Side-chain replacements in a minibinder against a DUF5615 protein

The target is a DUF5615 domain-containing protein from a Candidatus Lokiarchaeota archaeon.

Target sequence: MKFLLDENVPLSIKEIINKLGYETITLKDENKLGIKNGEVAELSIKKNAIIITLDSDFLSIKKELLERCKIIYIKLHPRDPKIIASIVQKYLDNAVNKLNNPGKIILSENEIRFESP

Starting binder sequence: QPRITVERLSRNRYEFTYRIDDDDRIVFTARDDDDDDDEDDDERRRRYREYYREFRDFARDFRRDIRRRRRAAAQ

Co-folded model of the target and the binder:
């Protein structure tokens, strides 16, 4: 399973995800820094990757596109990398298991949340 | 306290919550996105039971995974 990491995801989080046994793709590696959220979503579908984002605006992309994506939104303010790390270590494996099909999952410090399709 | 609680959030939304220990929780929002007048009470009740079972099974697996991780960390 692969993850596409949004621009604002700290490098330390990429390393943790790799240690959990998952591949990661960054926009820098794809030479696509600065593209819009809809374009990131299209890239995620092409790569068959789950998006990890800290940006709630991702949940407001076109409905047609949103229905085809696998999205993990980490809802945390302020965006403390240590707390993000704990969220990922605690919930990421189970979030992956829930995202065999398109869908969205919201992770916070003490909560994993998902919705019916 | 019960492991699974259900709360009606609105006319067509239910929220299932499973508490893992005192701190962590799993939340599933079931949305009846179907304003279809053809759906009768038995069909709605059946779909609700399907959501409940699916959530319960996910929550049990999640709880088992969390406990396994905690045991490994304690060694």
């Amino acid at each position: 399973m692969k993850f596409l990491l949004d621009e604002n995801v700290p490098l330390s989080i990429k390393e943790i995800i790799n240690k959990l046994g998952y591949e990661t793709i960054t926009l820098k590696d794809e030479n696509k820094l600065g593209i819009k959220n809809g374009e990131v979503a299209e890239l995620s579908i092409k790569k068959n990757a789950i998006i990890i984002t800290l940006d709630s605006d991702f949940l407001s992309i076109k409905k047609e596109l949103l229905e085809r994506c696998k999205i993990i939104y980490i809802k945390l303010h302020p965006r403390d990398p240590k707390i993000i790390a704990s969220i990922v270590q605690k919930y990421l494996d189970n979030a992956v298991n829930k995202l065999n099909n398109p869908g969205k999952i919201i992770l916070s410090e003490n909560e994993i949340r998902f919705e019916s399709p | 306290q019960p492991r699974i609680t259900v709360e009606r959030l609105s006319r067509n939304r239910y929220e299932f919550t499973y508490r893992i220990d005192d701190d962590d929780r799993i939340v599933f929002t079931a949305r009846d996105d179907d304003d279809d007048d053809d759906e009768d009470d038995d069909e709605r009740r059946r779909r609700y039971r399907e959501y409940y079972r699916e959530f319960r099974d996910f929550a049990r697996d999640f709880r088992r995974d969390i406990r396994r991780r905690r045991r490994a960390a304690a060694q």

All structures and outcomes here are computed predictions of the interface, and none has been tested by experiment.

1. Problem: Glu15, on the binder's second strand, forms a salt bridge with the target's Arg113. What does changing Glu15 to Leu do? Solution: The replacement is predicted to be tolerated, with no real gain, so the starting design remains the current lead. Leucine only grazes Arg113, which suggests that this salt bridge adds little.

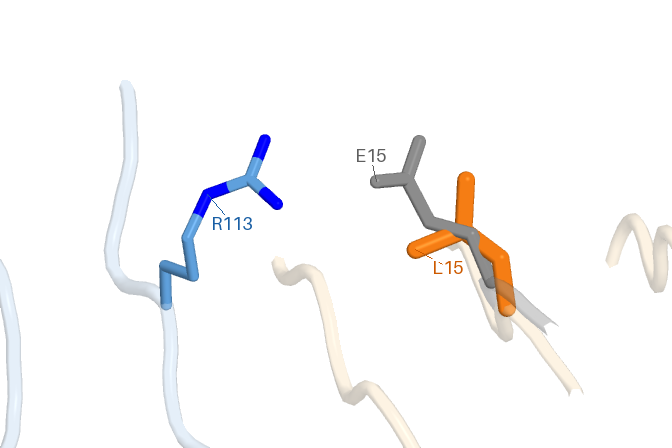
Binder Glu15 (gray) to Leu (orange), with the target's Arg113 in blue. Each close-up shows one of several predicted models, with close polar atoms joined by dashes; a bond that most other predictions lack is treated as absent in the text.

2. Problem: Asp65, on the binder's helix, hydrogen bonds to the target's Asn94. How does Asp65 to Arg fare? Solution: This variant is predicted to bind better and becomes the current lead. Arg65 makes only light contact with the target's Asp93, Asn94 and Asn97, while binder Arg69 gains a salt bridge with Asp93. A positive charge probably suits the surroundings of that aspartate better than a negative one.

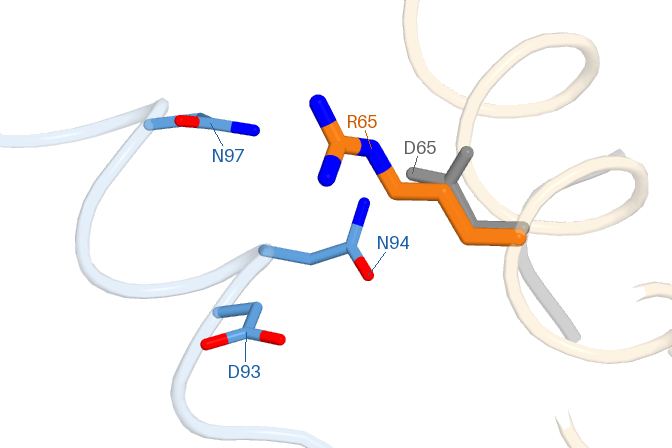
Binder Asp65 to Arg, with target residues Asp93, Asn94 and Asn97.

3. Problem: Asp24, on the binder's third strand, rests against the target's Lys90 and Tyr91, with a salt bridge to the first and a hydrogen bond to the second. What follows from Asp24 to Glu? Solution: Predicted affinity is about the same, and Asp24 stays. Glutamate keeps the Tyr91 hydrogen bond but leaves Lys90 for the target's Asn110. Binder Ile66 gains contact with Tyr91 as binder Phe58 loses the target's Asn94, so gains and losses may cancel.

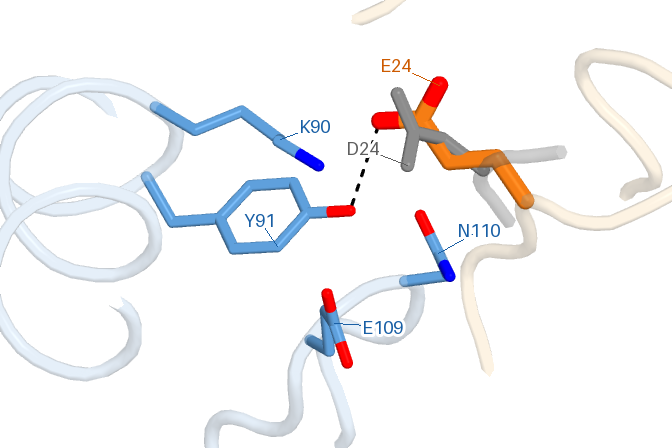
Binder Asp24 to Glu, with target residues Lys90, Tyr91, Glu109 and Asn110.

4. Problem: Phe58, on the binder's helix, lies against the target's Asn94, Lys98 and Phe114. What is the effect of Phe58 to Met? Solution: The variant comes out behind in the prediction and is set aside. Methionine reaches Lys98 and Phe114 but leaves Asn94 to binder Arg65. The binder's Tyr51 and Phe55 also lose the target's Ser116 and Phe114, respectively, so in this design the ring may help seat that stretch of helix.

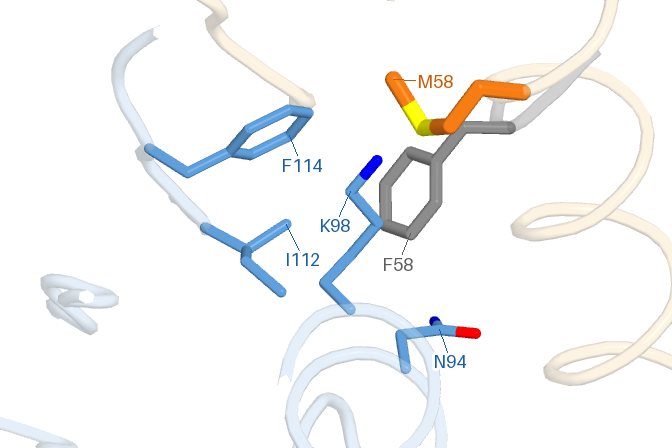
Binder Phe58 to Met, with target residues Asn94, Lys98, Ile112 and Phe114.

5. Problem: A helical turn earlier, binder Phe55 touches the target's Phe114. What happens when Phe55 to Tyr adds a hydroxyl group? Solution: The calculation strongly disfavors it, and Phe55 is kept. Tyrosine leaves Phe114 and just brushes the target's Lys98. Binder Phe28 loses the target's Glu115 and Ser116, and binder Tyr51 loses Ser116 too. The polar hydroxyl may fit poorly here, displacing the ring and its neighbours.

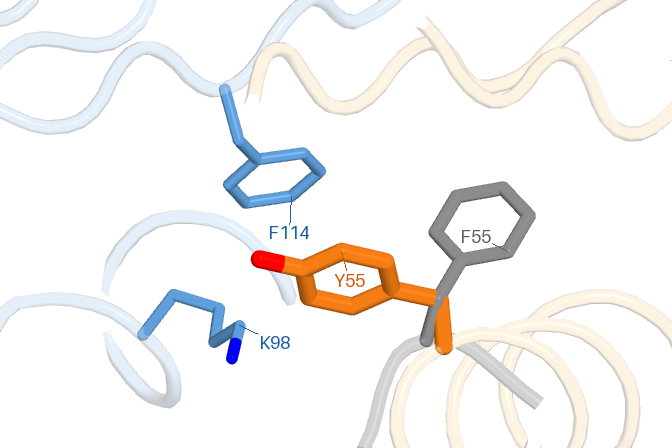
Binder Phe55 to Tyr, with target residues Lys98 and Phe114.

6. Problem: Binder Phe58 still contacts the target's Asn94, Lys98 and Phe114. How does Phe58 to Asn, a small polar residue, compare? Solution: Predicted affinity is lower, and the current lead stands. Asparagine retains only a faint contact with Lys98. Binder Arg65 settles against the target's Asn94 and Asn97, but the binder's Tyr51 and Phe55 lose their packing again. Asparagine is probably too short and polar to cover Phe114.

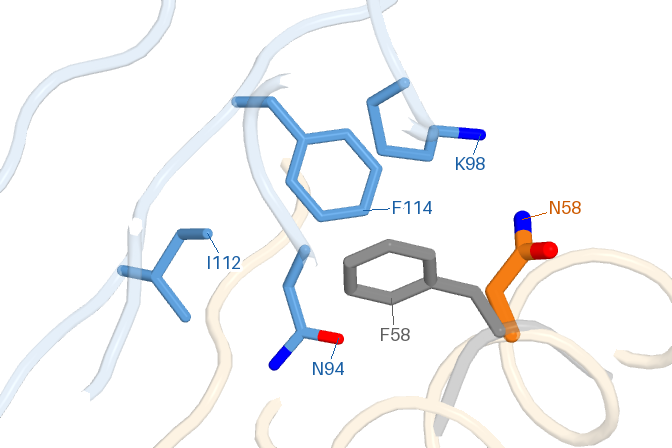
Binder Phe58 to Asn, with target residues Asn94, Lys98, Ile112 and Phe114.

7. Problem: Phe55 to Ile swaps a binder ring that touches the target's Phe114 for a branched hydrophobic side chain. What is the result? Solution: The variant is predicted to bind worse and is dropped. Isoleucine makes no lasting contact with the target, and binder Tyr51 loses the target's Ser116. Gains elsewhere, including a salt bridge from binder Glu54 to target Lys98, do not compensate. Reach and shape seem to matter here as well as hydrophobicity.

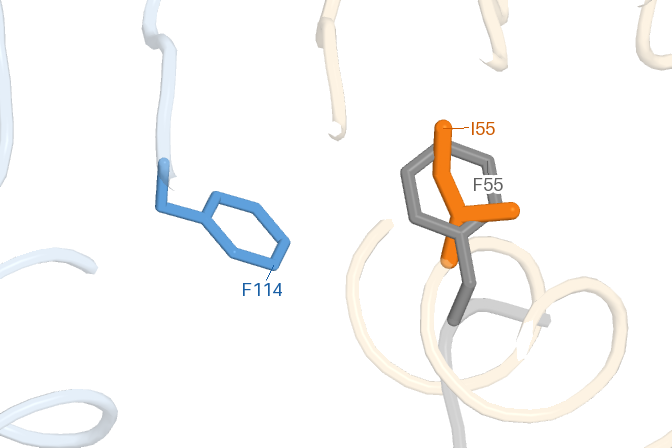
Binder Phe55 to Ile, with the target's Phe114.

8. Problem: Ile26, on the binder's third strand, sits against the target's Ile112. What does Ile26 to Met bring? Solution: It comes out ahead in the prediction and joins Arg65 in the current lead. Methionine touches both Ile112 and the target's Phe114, probably because it is longer and more flexible. The helix contacts shift too. Binder Asp61 hydrogen bonds to target Asn97, and binder Arg65 and Ile66 meet target Asn94 and Tyr91, respectively. Meanwhile the binder gives up its Tyr51 and Phe55 packing and its Arg69 salt bridge.

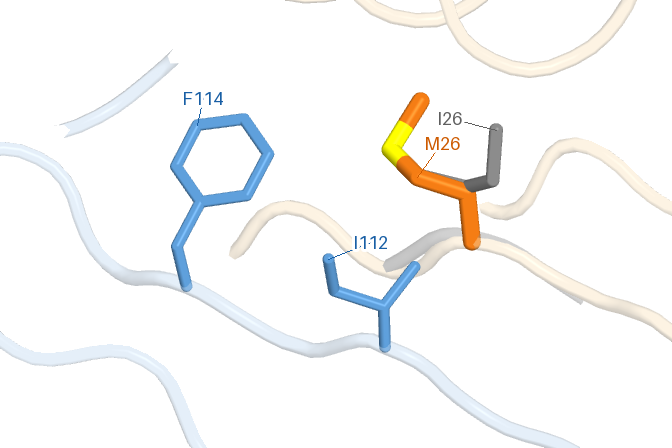
Binder Ile26 to Met, with target residues Ile112 and Phe114.

9. Problem: Binder Asp24 still forms a salt bridge with the target's Lys90, and both touches and hydrogen bonds to its Tyr91. How does Asp24 to Glu fare with binder Met26 present? Solution: This time the replacement is predicted to be damaging, so Asp24 remains. Glutamate again trades Lys90 for the target's Asn110, and the binder's Asp61 and Arg65 lose their new contacts. Since binder Ile66 already touches Tyr91, there may be nothing left to offset the missing salt bridge.

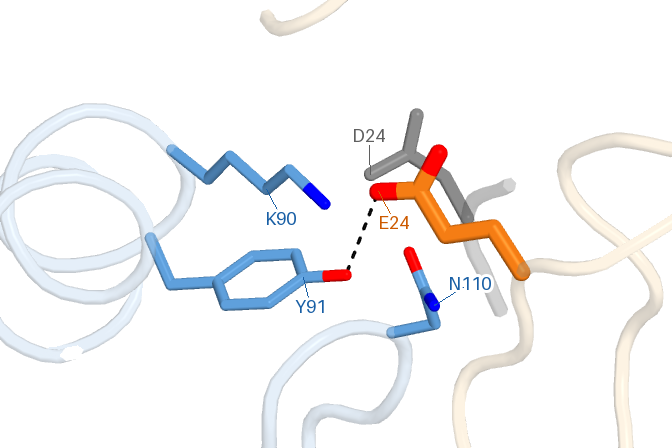
Binder Asp24 to Glu, with target residues Lys90, Tyr91 and Asn110.

10. Problem: Binder Arg25 pairs its backbone with the target's Asn110 and Ile112, while its side chain lies along target Glu111 and forms a salt bridge with it. What comes of Arg25 to Phe? Solution: Predicted affinity is much lower, and the variant is discarded. The backbone pairing survives and the ring contacts Asn110 and Glu111, but the salt bridge disappears, as does the backbone hydrogen bond between binder Arg31 and target Ser116. Packing apparently cannot substitute for charge beside this glutamate.

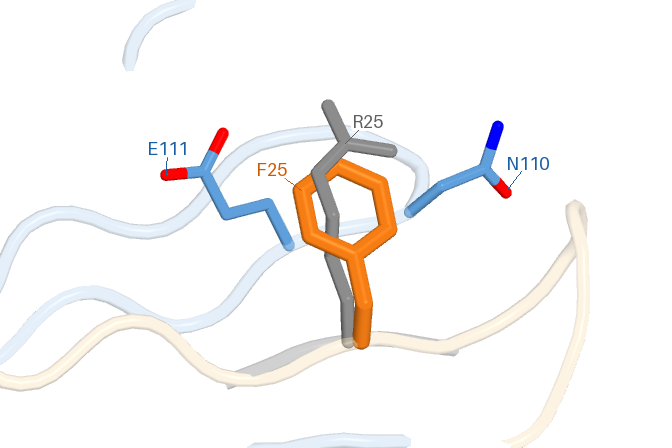
Binder Arg25 to Phe, with target residues Asn110 and Glu111.

11. Problem: In the current lead, binder Phe58 touches the target's Asn94, Lys98, Ile112 and Phe114. What does Phe58 to Met do here? Solution: The calculation now favors it, and Met58 is carried forward. Methionine keeps Lys98 and Phe114. Binder Thr29 gains a hydrogen bond to target Arg113, and binder Asp61 leaves target Asn97 for a salt bridge with Lys98, although binder Arg65 brings a like charge near that lysine. Only Met26 distinguishes this from variant 4. Perhaps, with Met26 covering Phe114 and the binder's Tyr51 and Phe55 contacts already gone, the ring is no longer needed.

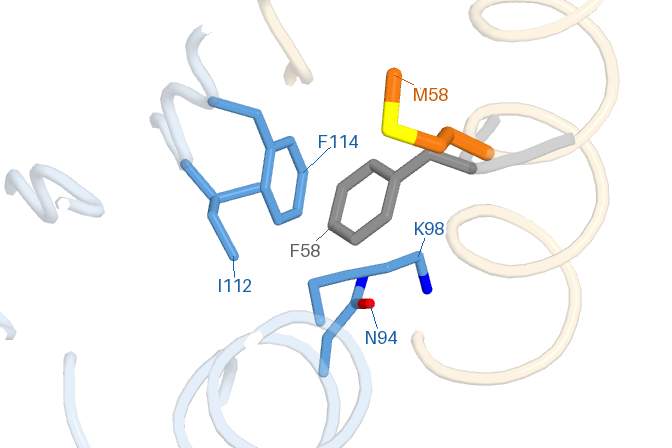
Binder Phe58 to Met, shown with the target's Asn94, Lys98, Ile112 and Phe114.

12. Problem: Binder Arg25 retains its backbone pairing and its salt bridge with the target's Glu111. How does Arg25 to Thr, a residue common in strands, perform? Solution: The variant is predicted to bind worse, and Arg25 stays. Threonine preserves the pairing and touches Glu111 but cannot complement its charge. Hydrogen bonds from binder Asp23 to target Lys90 and from binder Thr29 to target Arg113 also go. As with phenylalanine, the lost salt bridge is a likely cause.

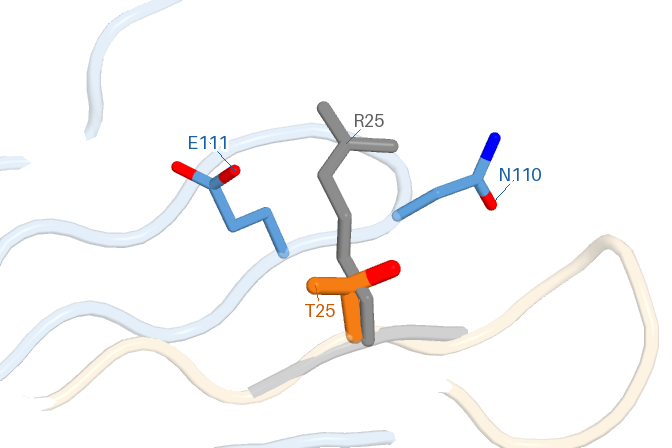
Binder Arg25 to Thr, with target residues Asn110 and Glu111.

13. Problem: Ile66, on the binder's helix, leans on the target's Tyr91. What is the outcome of Ile66 to Phe? Solution: It falls behind in the prediction and is not kept. The ring touches Tyr91 and the target's Lys90, and binder Arg69 reaches target Leu20. However, the binder loses the Asp23 and Thr29 hydrogen bonds and the Asp61 salt bridge. The extra bulk may shift the binder away from those polar partners.

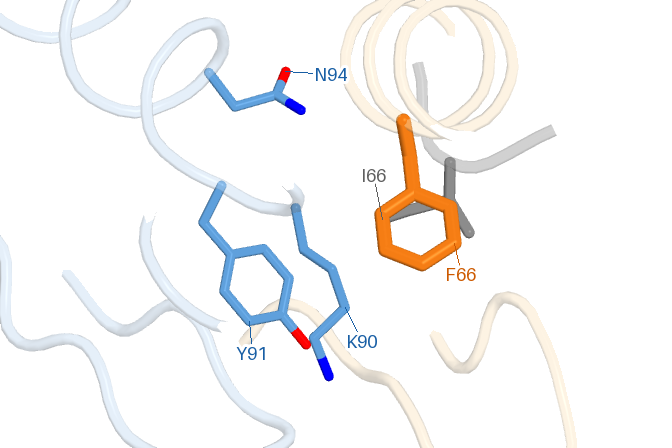
Binder Ile66 to Phe, with target residues Lys90, Tyr91 and Asn94.

14. Problem: Arg70, further along the binder's helix, has no consistent contact with the target. What does Arg70 to Ala do? Solution: The replacement is predicted to be highly damaging, and Arg70 is retained. Alanine has no steady partner either, yet the same Asp23, Thr29 and Asp61 interactions vanish from the binder. The contacts at position 70 do not explain so large an effect.

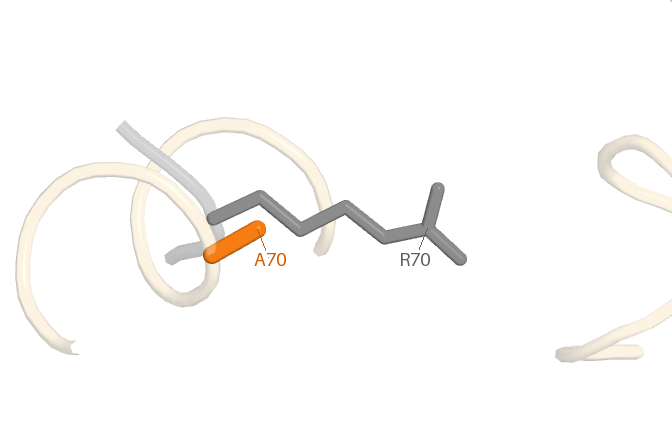
Binder Arg70 to Ala, with no target residue near enough to draw.

15. Problem: Binder Thr29 hydrogen bonds to the target's Arg113 and pairs its backbone with target Phe114 and Ser116. What happens with Thr29 to Val, similar in shape but without the hydroxyl? Solution: The prediction is essentially unchanged, and the current lead keeps Thr29. Valine maintains the pairing and exchanges the Arg113 bond for contact with target Glu115. The backbone probably matters more here than the hydroxyl.

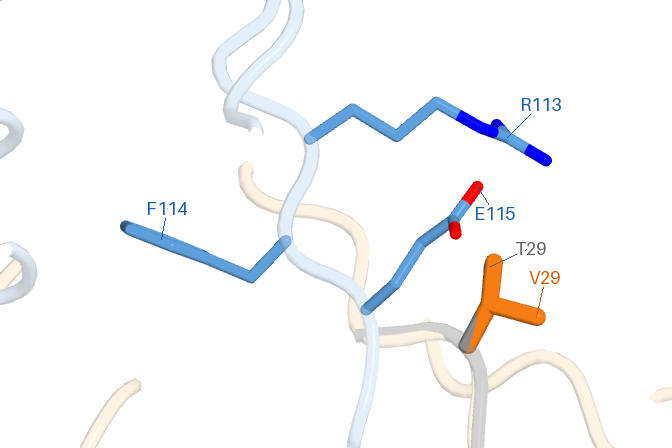
Binder Thr29 to Val, with target residues Arg113, Phe114 and Glu115.

16. Problem: Asp23, in the loop before the binder's third strand, makes a backbone hydrogen bond with the target's Lys90. Where does Asp23 to Gly lead? Solution: The calculation disfavors it, so Asp23 stays. Glycine loses that bond and only skims target Asn110. The binder also loses the Thr29 bond to Arg113, the Asp61 bridge to Lys98 and the Arg65 contact with Asn97 on the target. Glycine may leave the loop too flexible to position the strand.

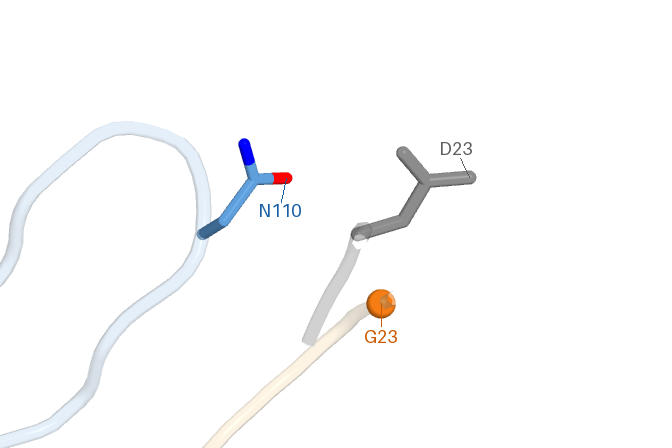
Binder Asp23 to Gly, with the target's Asn110.

The best design overall is variant 11, which combines Asp65 to Arg, Ile26 to Met and Phe58 to Met. It is predicted to bind far better than the starting design, and its interface is modelled with confidence.

Final binder sequence: QPRITVERLSRNRYEFTYRIDDDDRMVFTARDDDDDDDEDDDERRRRYREYYREFRDMARDFRRRIRRRRRAAAQ

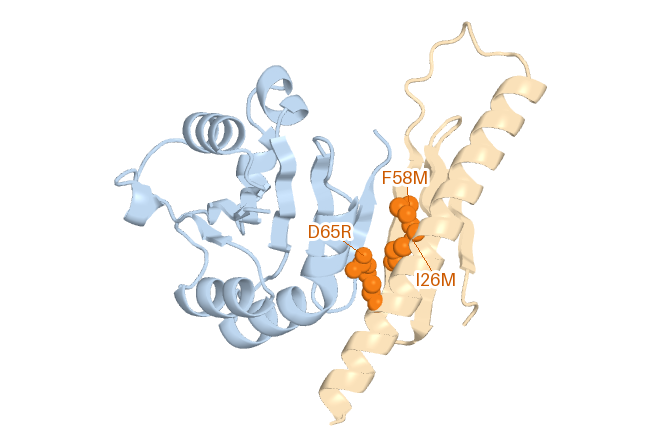
The final complex, with the target in pale blue, the binder in pale orange and side chains that differ from the start as orange spheres.

Against this target, the predictions favor a binder strand whose positions 25, 27 and 29 pair backbone to backbone with the target's Asn110 to Ser116 segment. Arginine is preferred at binder position 25, opposite target Glu111, and the short aspartate at 24, opposite target Lys90. Binder positions 15 and 29 are more forgiving, accepting leucine and valine, respectively.

The predictions also favor hydrophobic cover for the target's Tyr91, Ile112 and Phe114, supplied by the binder's Met26, Phe28, Met58, Phe62 and Ile66. Methionine at 58 is favored only once Met26 is present, so these positions are best judged together. Alongside this patch, arginine is preferred to aspartate at binder position 65, and the binder's Asp61 and Arg69 complement the target's Lys98 and Asp93.

In the binder backgrounds tried, the calculations argue against phenylalanine or threonine at 25, tyrosine or isoleucine at 55, asparagine at 58, phenylalanine at 66 and glycine at 23. They also strongly disfavor alanine at 70, a reminder that a residue without a steady target contact is not necessarily free to change.